# Side-chain substitutions in a minibinder for a metal-sulfur cluster assembly factor

The target is a metal-sulfur cluster assembly factor from a Latescibacteria bacterium.

Target sequence: MGKDKRNLGDLRHRVLERLKGVQDPELKTDVVSLGLIRELSVDEGGRVHIVFRPTSPLCPLAFKIALDIREAAEEVEGVREVEVEAVDFLWANQLRAFLKGAREDGLT

Starting binder sequence: SYEELEKAIEALKKADPKEIRKAVKELREAVKNMKEENEITATVKAAMKFFIEEFEEYGYDEENERKFRKRNREYLAFFEALLDILKNQ

Predicted structure:
Amino acid sequence: MGKDKRNLGDLRHRVLERLKGVQDPELKTDVVSLGLIRELSVDEGGRVHIVFRPTSPLCPLAFKIALDIREAAEEVEGVREVEVEAVDFLWANQLRAFLKGAREDGLT
Amino acid sequence: SYEELEKAIEALKKADPKEIRKAVKELREAVKNMKEENEITATVKAAMKFFIEEFEEYGYDEENERKFRKRNREYLAFFEALLDILKNQ
Repeated sequence: MGKDKRNLGDLRHRVLERLKGVQDPELKTDVVSLGLIRELSVDEGGRVHIVFRPTSPLCPLAFKIALDIREAAEEVEGVREVEVEAVDFLWANQLRAFLKGAREDGLT
Repeated sequence: SYEELEKAIEALKKADPKEIRKAVKELREAVKNMKEENEITATVKAAMKFFIEEFEEYGYDEENERKFRKRNREYLAFFEALLDILKNQ
């Protein structure tokens, strides 16, 4: 089922507002204000794609940030699927696998 | 080798609910015993300590069983991902 264009604009805005509730655990400031969110897109199927850039390419706390980003976006009404990716991160592939595994465990 | 750490994570994975606090204490000790041989092992050790502290504060809240089990699995996934980083560096 498709959504009209006004619902998509509302959806993206509501996702962005929810992401402002996600804090970097070391800096105690939200990921949006820190400029870590590099891409946020939504489509008519409720699919959300988020790209973030960790503050350090070596910091494994990016795994927590990525999971918190996905969980925040998933709480928004109208969101059916969230993909989170990291750029400039040494373990981006491991992060992708981690997020896939965490979703499967969390949905049961 | 990371055998002590791997065994502690596996013990946490298999612990029944009443044994979780004991398993987390054993994991904390295994992390304490990690040698900081390079920047990667040092940053992973610091991250594991952070996740352990959060798990001890949050993972024992049994007010909402579904939320508790979801968080427990999430922290276990963090520990397993970090172990994988150590083993594949």

None of these binders has been made or assayed; all structures and binding effects are computed predictions.

## Contacts along binder helices 3 and 4

The I85V variant is a much poorer predicted binder than the starting design. In binder helix 4, valine still meets target Phe63 and Trp91, as isoleucine does. It is one carbon smaller, however, and may fill the space against these rings less completely.

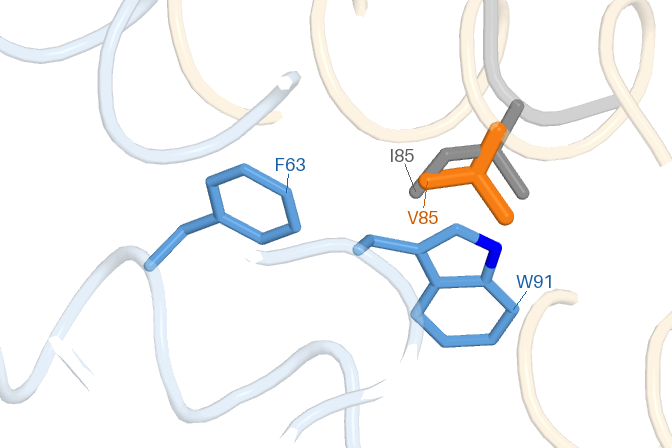
I85V beside target Phe63 and Trp91, with the old side chain gray, the new one orange and target residues blue. Dashes in these pictures mark polar contacts in a single prediction; the text goes by what most predictions agree on, which may be fewer bonds.

F51E, in helix 3, scores far below the starting design. Binder Phe51 lies against target Leu61 and Lys64, whereas glutamate reaches only the lysine and forms no salt bridge. Replacing a hydrophobic contact with an unpaired charge is the likely cost.

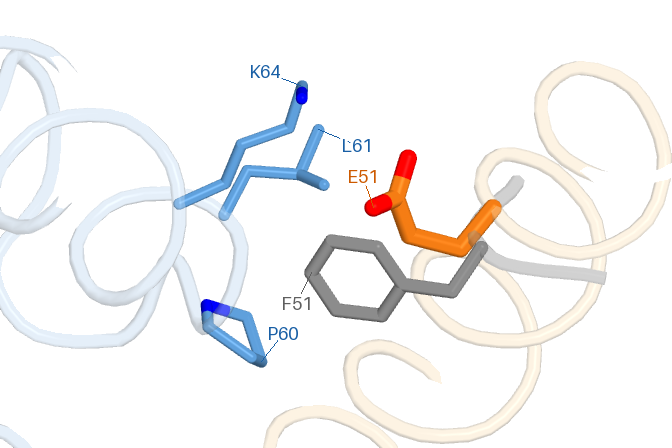
F51E with target Pro60, Leu61 and Lys64.

Together, K25R, V44A and R71L have a strongly negative predicted effect. Binder positions 25 and 71 make no lasting target contact before or after, and position 44 loses only a faint one with target Pro60. The binder docks differently, which these contacts do not explain.

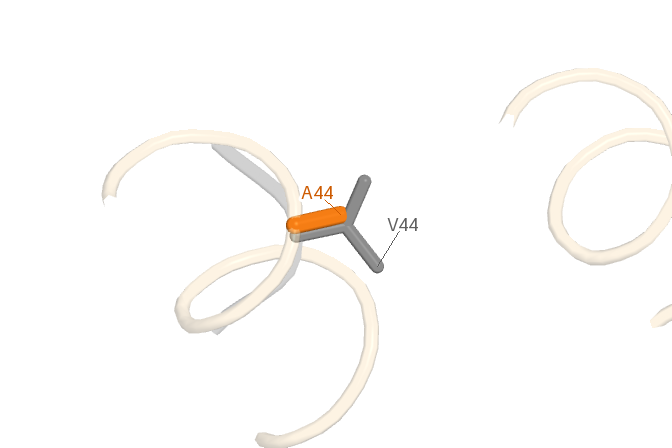
V44A, with the old binder overlaid on the new pose and no target residue near enough to draw.

E39S also comes out far behind in the prediction. Binder Glu39 rests against target Leu58, which serine only grazes. The carbon stem of glutamate probably supplies useful packing despite its charged tip.

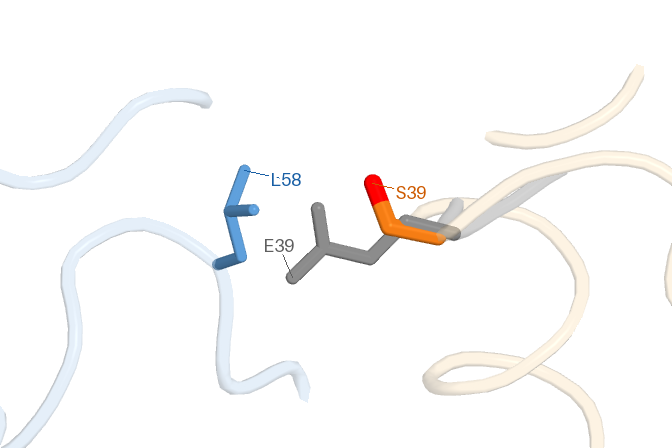
E39S beside target Leu58.

## Helix 4 and its neighbours

F78Y gives a much better predicted binder and becomes the working design. Tyrosine keeps the phenylalanine's contacts with target Phe63, Lys64, Leu67 and Phe98. Elsewhere, binder Thr43 gains contact with target Leu58, while binder Lys70 loses its salt bridge to target Glu71. The added hydroxyl may suit the polar rim of this hydrophobic patch, but no hydrogen bond appears to explain the gain.

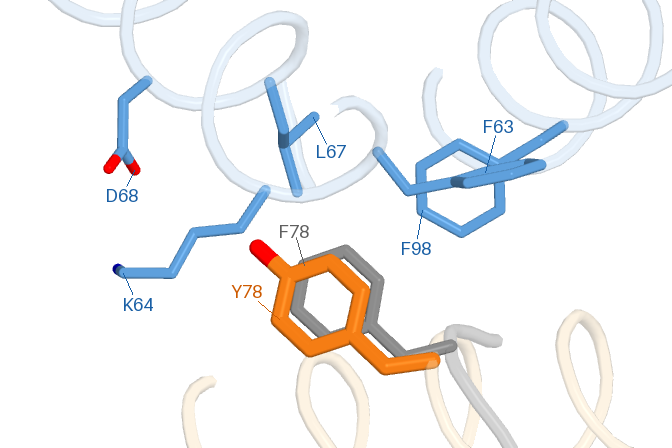
F78Y among target Phe63, Lys64, Leu67, Asp68 and Phe98.

K70R scores level with the working design and is not kept. Like lysine, arginine lies against target Leu107 and hydrogen-bonds to its backbone. It adds a salt bridge to target Glu71, perhaps too exposed to water to contribute much.

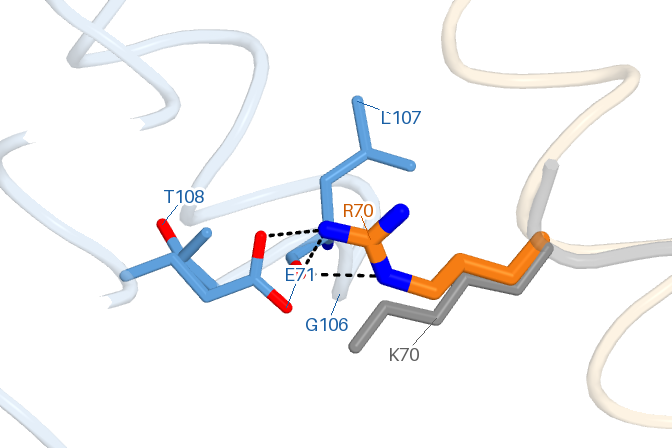
K70R near target Glu71, Gly106 and Leu107.

The combination of V44L, R73L and A81Y is a poorer predicted binder. Binder Leu44 reaches target Trp91, Leu73 makes no stable contact, and position 81 trades target Phe63 for Gln94 and Phe98. The binder shifts, and its Ala47 and Phe51 both leave target Leu61. The added bulk may be displacing helix 3.

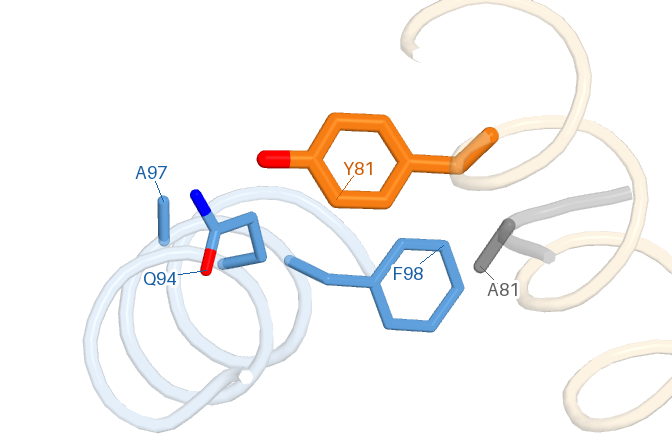
A81Y near target Gln94, Ala97 and Phe98, with the old binder overlaid on the new pose.

With E74Q, A81M and I85M, the predicted effect is strongly negative. The methionines extend their positions' contacts, binder Met81 to target Phe98 and Met85 to target Pro60. Binder Gln74 removes a negative charge near target Asp68 but loses contact with Leu67. Broader reach need not mean a better fit, though no single substitution can be blamed.

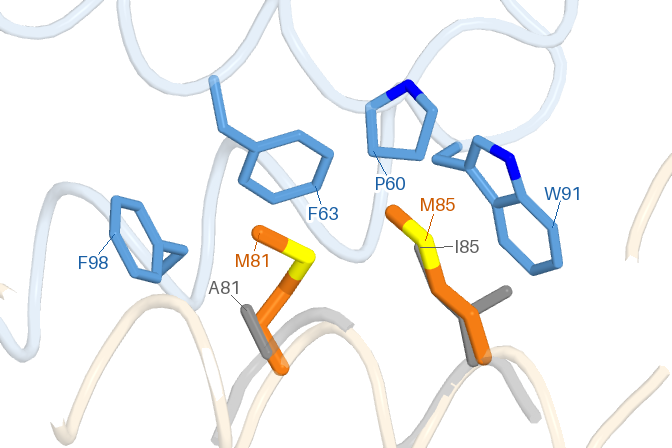
I85M and A81M with target Pro60, Phe63, Trp91 and Phe98.

The variant carrying E39Y, K70M and E74L scores below the working design. Binder Tyr39 preserves the contact with target Leu58. Binder Met70, however, cannot donate lysine's hydrogen bond to the target backbone, and Leu74 only brushes target Leu67 and Leu107. This partly charged edge may be poorly suited to nonpolar replacements.

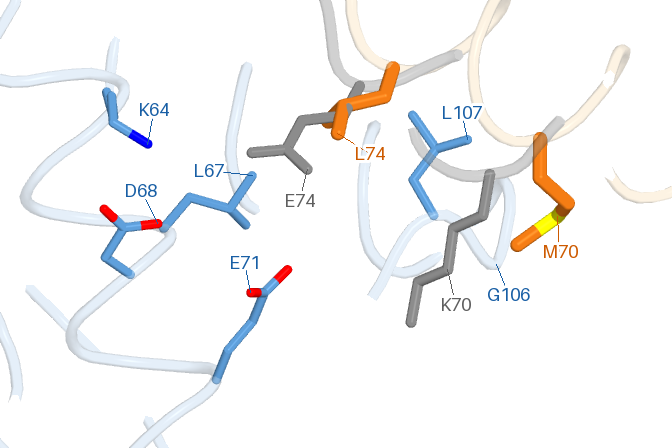
E74L and K70M near target Leu67, Asp68, Glu71 and Leu107.

## Around target Pro60 and Lys64

L82A falls far behind in the prediction. Binder Leu82 sits against target Pro60, which alanine is too short to reach. The pose shifts and binder Phe51 loses target Leu61, suggesting that the leucine helps seat both helices.

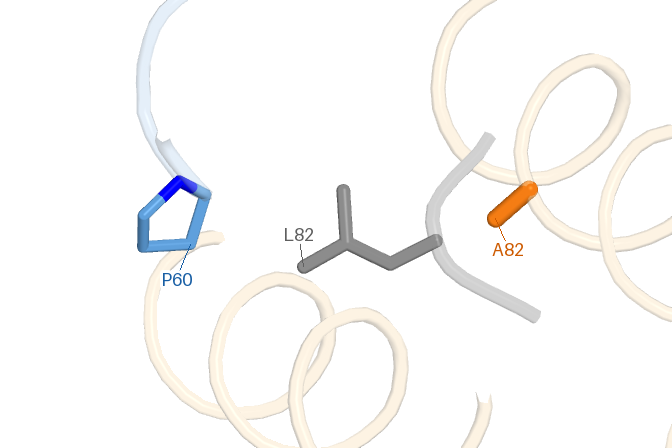
L82A beside target Pro60.

Three charge reversals, E54R, K70E and R73E, yield a much poorer predicted binder with no reliable docking position. In the working design, binder Glu54 forms a salt bridge with target Lys64, while binder Lys70 and Arg73 lie near the target's acidic Glu71 and Asp105. The reversals plausibly put like charges together at both sites.

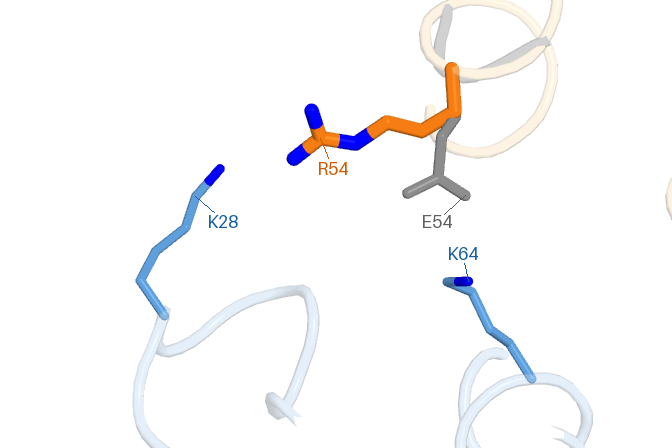
E54R near target Lys28 and Lys64, with the variant overlaid on the earlier pose.

Combining A47M, Y75A and Y78F has a large negative predicted effect. Binder Met47 keeps target Pro60 but exchanges Leu61 for Phe63 and Trp91, and binder Ala75 gives up a light touch on target Lys64. In the shifted pose, binder Phe78 misses target Lys64 and Leu67. Phenylalanine reaches both in the starting design, so the other substitutions probably contribute.

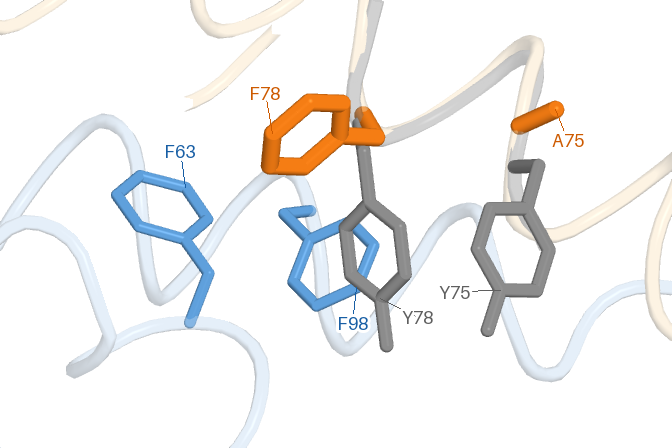
Y78F and Y75A with target Phe63 and Phe98, the old binder overlaid on the new pose.

A47F, F51W and E74D together score far below the working design, and the placement of the binder becomes uncertain. Binder Ala47 fits against target Pro60 and Leu61, with binder Phe51 alongside, so larger rings may overcrowd the site. Aspartate at binder position 74 also retains the negative charge near target Asp68.

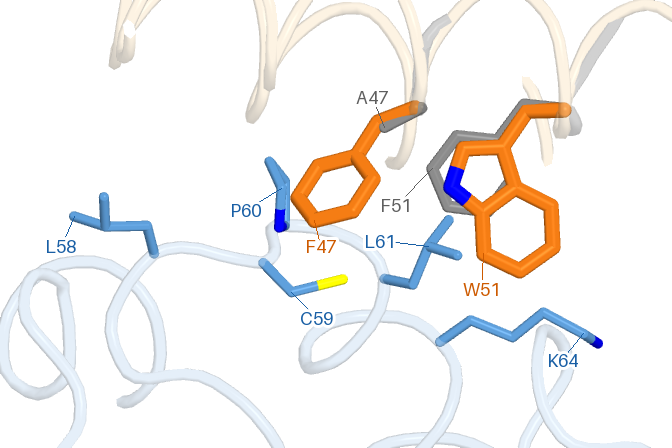
A47F and F51W near target Pro60, Leu61 and Lys64, with the variant overlaid on the earlier pose.

## The edge near target Glu71 and Leu107

The predicted effect of K35P, K70R and E74K is roughly neutral, so the working design stands. Position 35, in a binder loop, makes no stable target contact. Binder Lys74 forms a salt bridge with target Glu71 but loses Leu107, and binder position 70 moves its hydrogen bond to the backbone of target Gly106. Gains and losses may cancel.

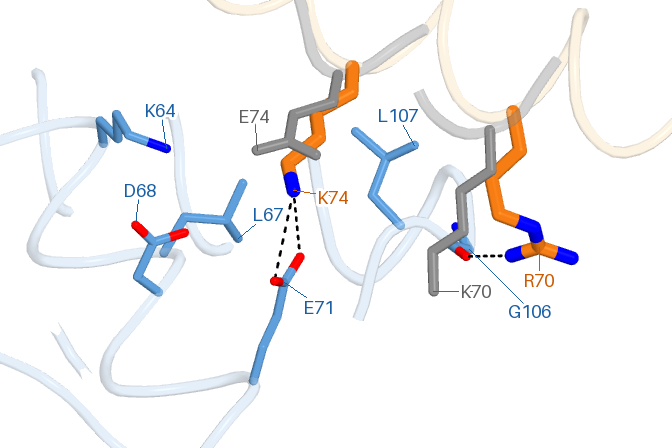
E74K and K70R near target Leu67, Glu71, Gly106 and Leu107.

R73N makes little difference to predicted binding and is set aside. Binder Arg73 only skims target Asp105, Gly106 and Leu107, and asparagine just reaches Leu107. Binder Lys70 also loses its hydrogen bond to the target, so neither interaction seems essential.

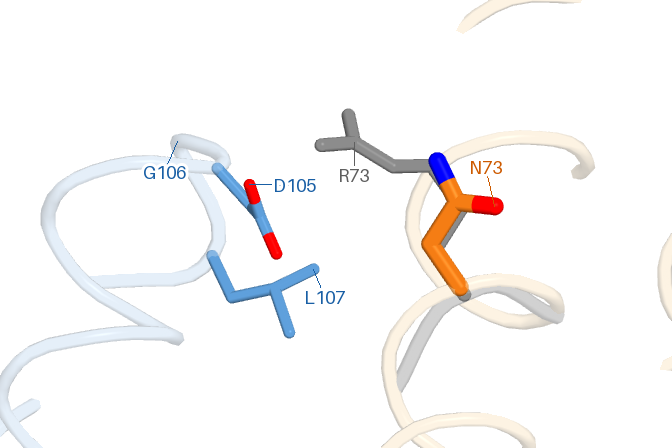
R73N with target Asp105, Gly106 and Leu107.

The variant with T43R, F50Y and E74K comes out ahead in the prediction and becomes the working design. Binder Arg43 keeps threonine's contacts with target Leu58 and Pro60, while binder Tyr50 adds target Lys64 to Pro25 and Leu61. Binder Lys74 retains target Leu67 and Leu107 and replaces likely repulsion from Asp68 with a salt bridge to Glu71. That pairing looks favorable, but it also occurs in an earlier neutral variant, so the credit belongs to the set.

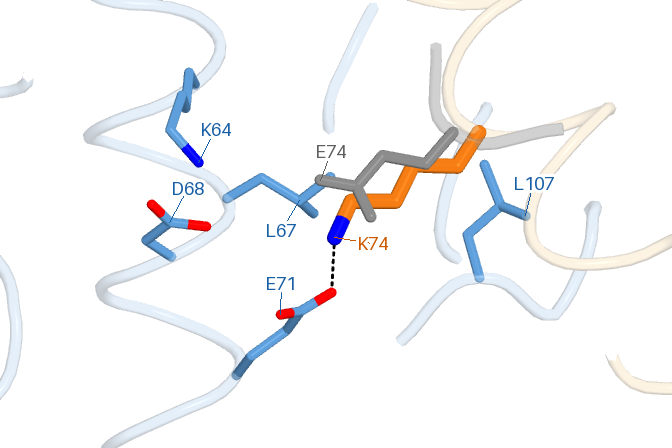
E74K among target Lys64, Leu67, Asp68, Glu71 and Leu107.

A46R, K70R and A77M score about even with the new working design and are not adopted. Binder Met77 reaches beyond target Phe98 to Gly101, Ala102 and Leu107, while binder Arg46 just meets target Glu26. Binder positions 70 and 74 both loosen their contact with target Leu107, which may offset the added packing.

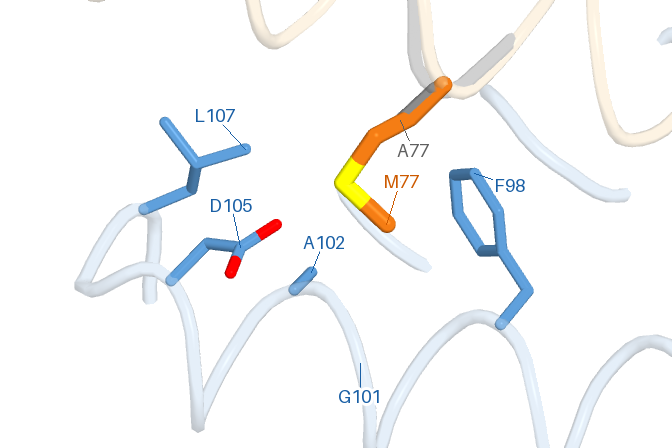
A77M with target Phe98, Gly101, Ala102, Asp105 and Leu107.

Y50F, K74N and I85K produce a far poorer predicted binder, without a dependable pose. Binder position 50 loses its hydroxyl, and asparagine at 74 cannot form the salt bridge to target Glu71. Lysine at 85 would put a charge where isoleucine meets target Phe63 and Trp91, a plausible but unisolated cause.

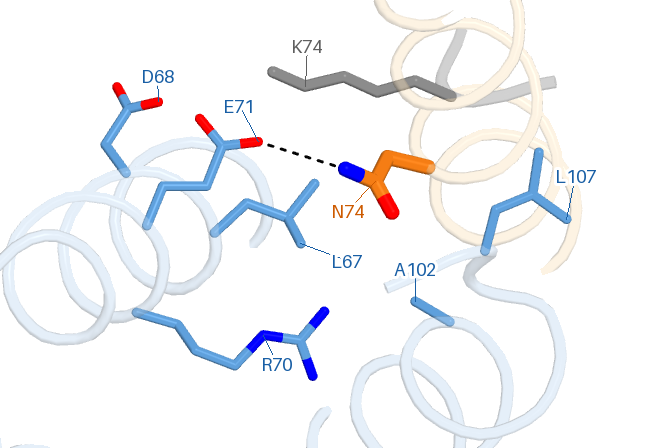
K74N near target Leu67, Asp68, Glu71 and Leu107.

## The interface as a whole

The best design carries T43R, F50Y, E74K and F78Y. It is a much better predicted binder than the starting design, with a confidently modelled interface.

Final binder sequence: SYEELEKAIEALKKADPKEIRKAVKELREAVKNMKEENEITARVKAAMKYFIEEFEEYGYDEENERKFRKRNRKYLAYFEALLDILKNQ

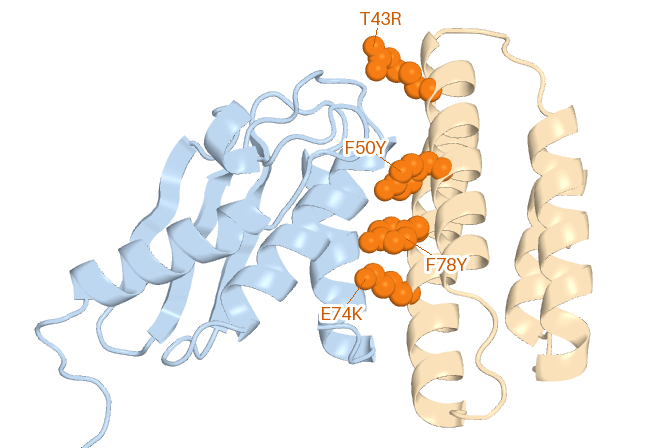
The final complex, with the target pale blue, the binder pale orange and side chains that differ from the start as orange spheres.

The predictions favor close hydrophobic packing over target Leu58, Pro60, Leu61, Phe63, Trp91 and Phe98. The clearest preferences on the binder are Tyr78, Phe51, Leu82 and Ile85, along with a side chain at 39 long enough to reach target Leu58. Binder Ile40 adds packing against target Trp91.

At the rim, the models favor opposite charges, pairing binder Glu54 with target Lys64 and binder Lys74 with target Glu71. Lys74 is supported only as a set with Arg43 and Tyr50. Binder position 70 accepts lysine or arginine, and 73 tolerates asparagine.

The predictions argue against shortening binder residues 39, 82 or 85, or replacing Phe51 with an acid. Less certainly, since the evidence comes from combined substitutions, they disfavor enlarging binder Ala47 or Ala81, placing a charge at 85, and bringing like charges together at the rim.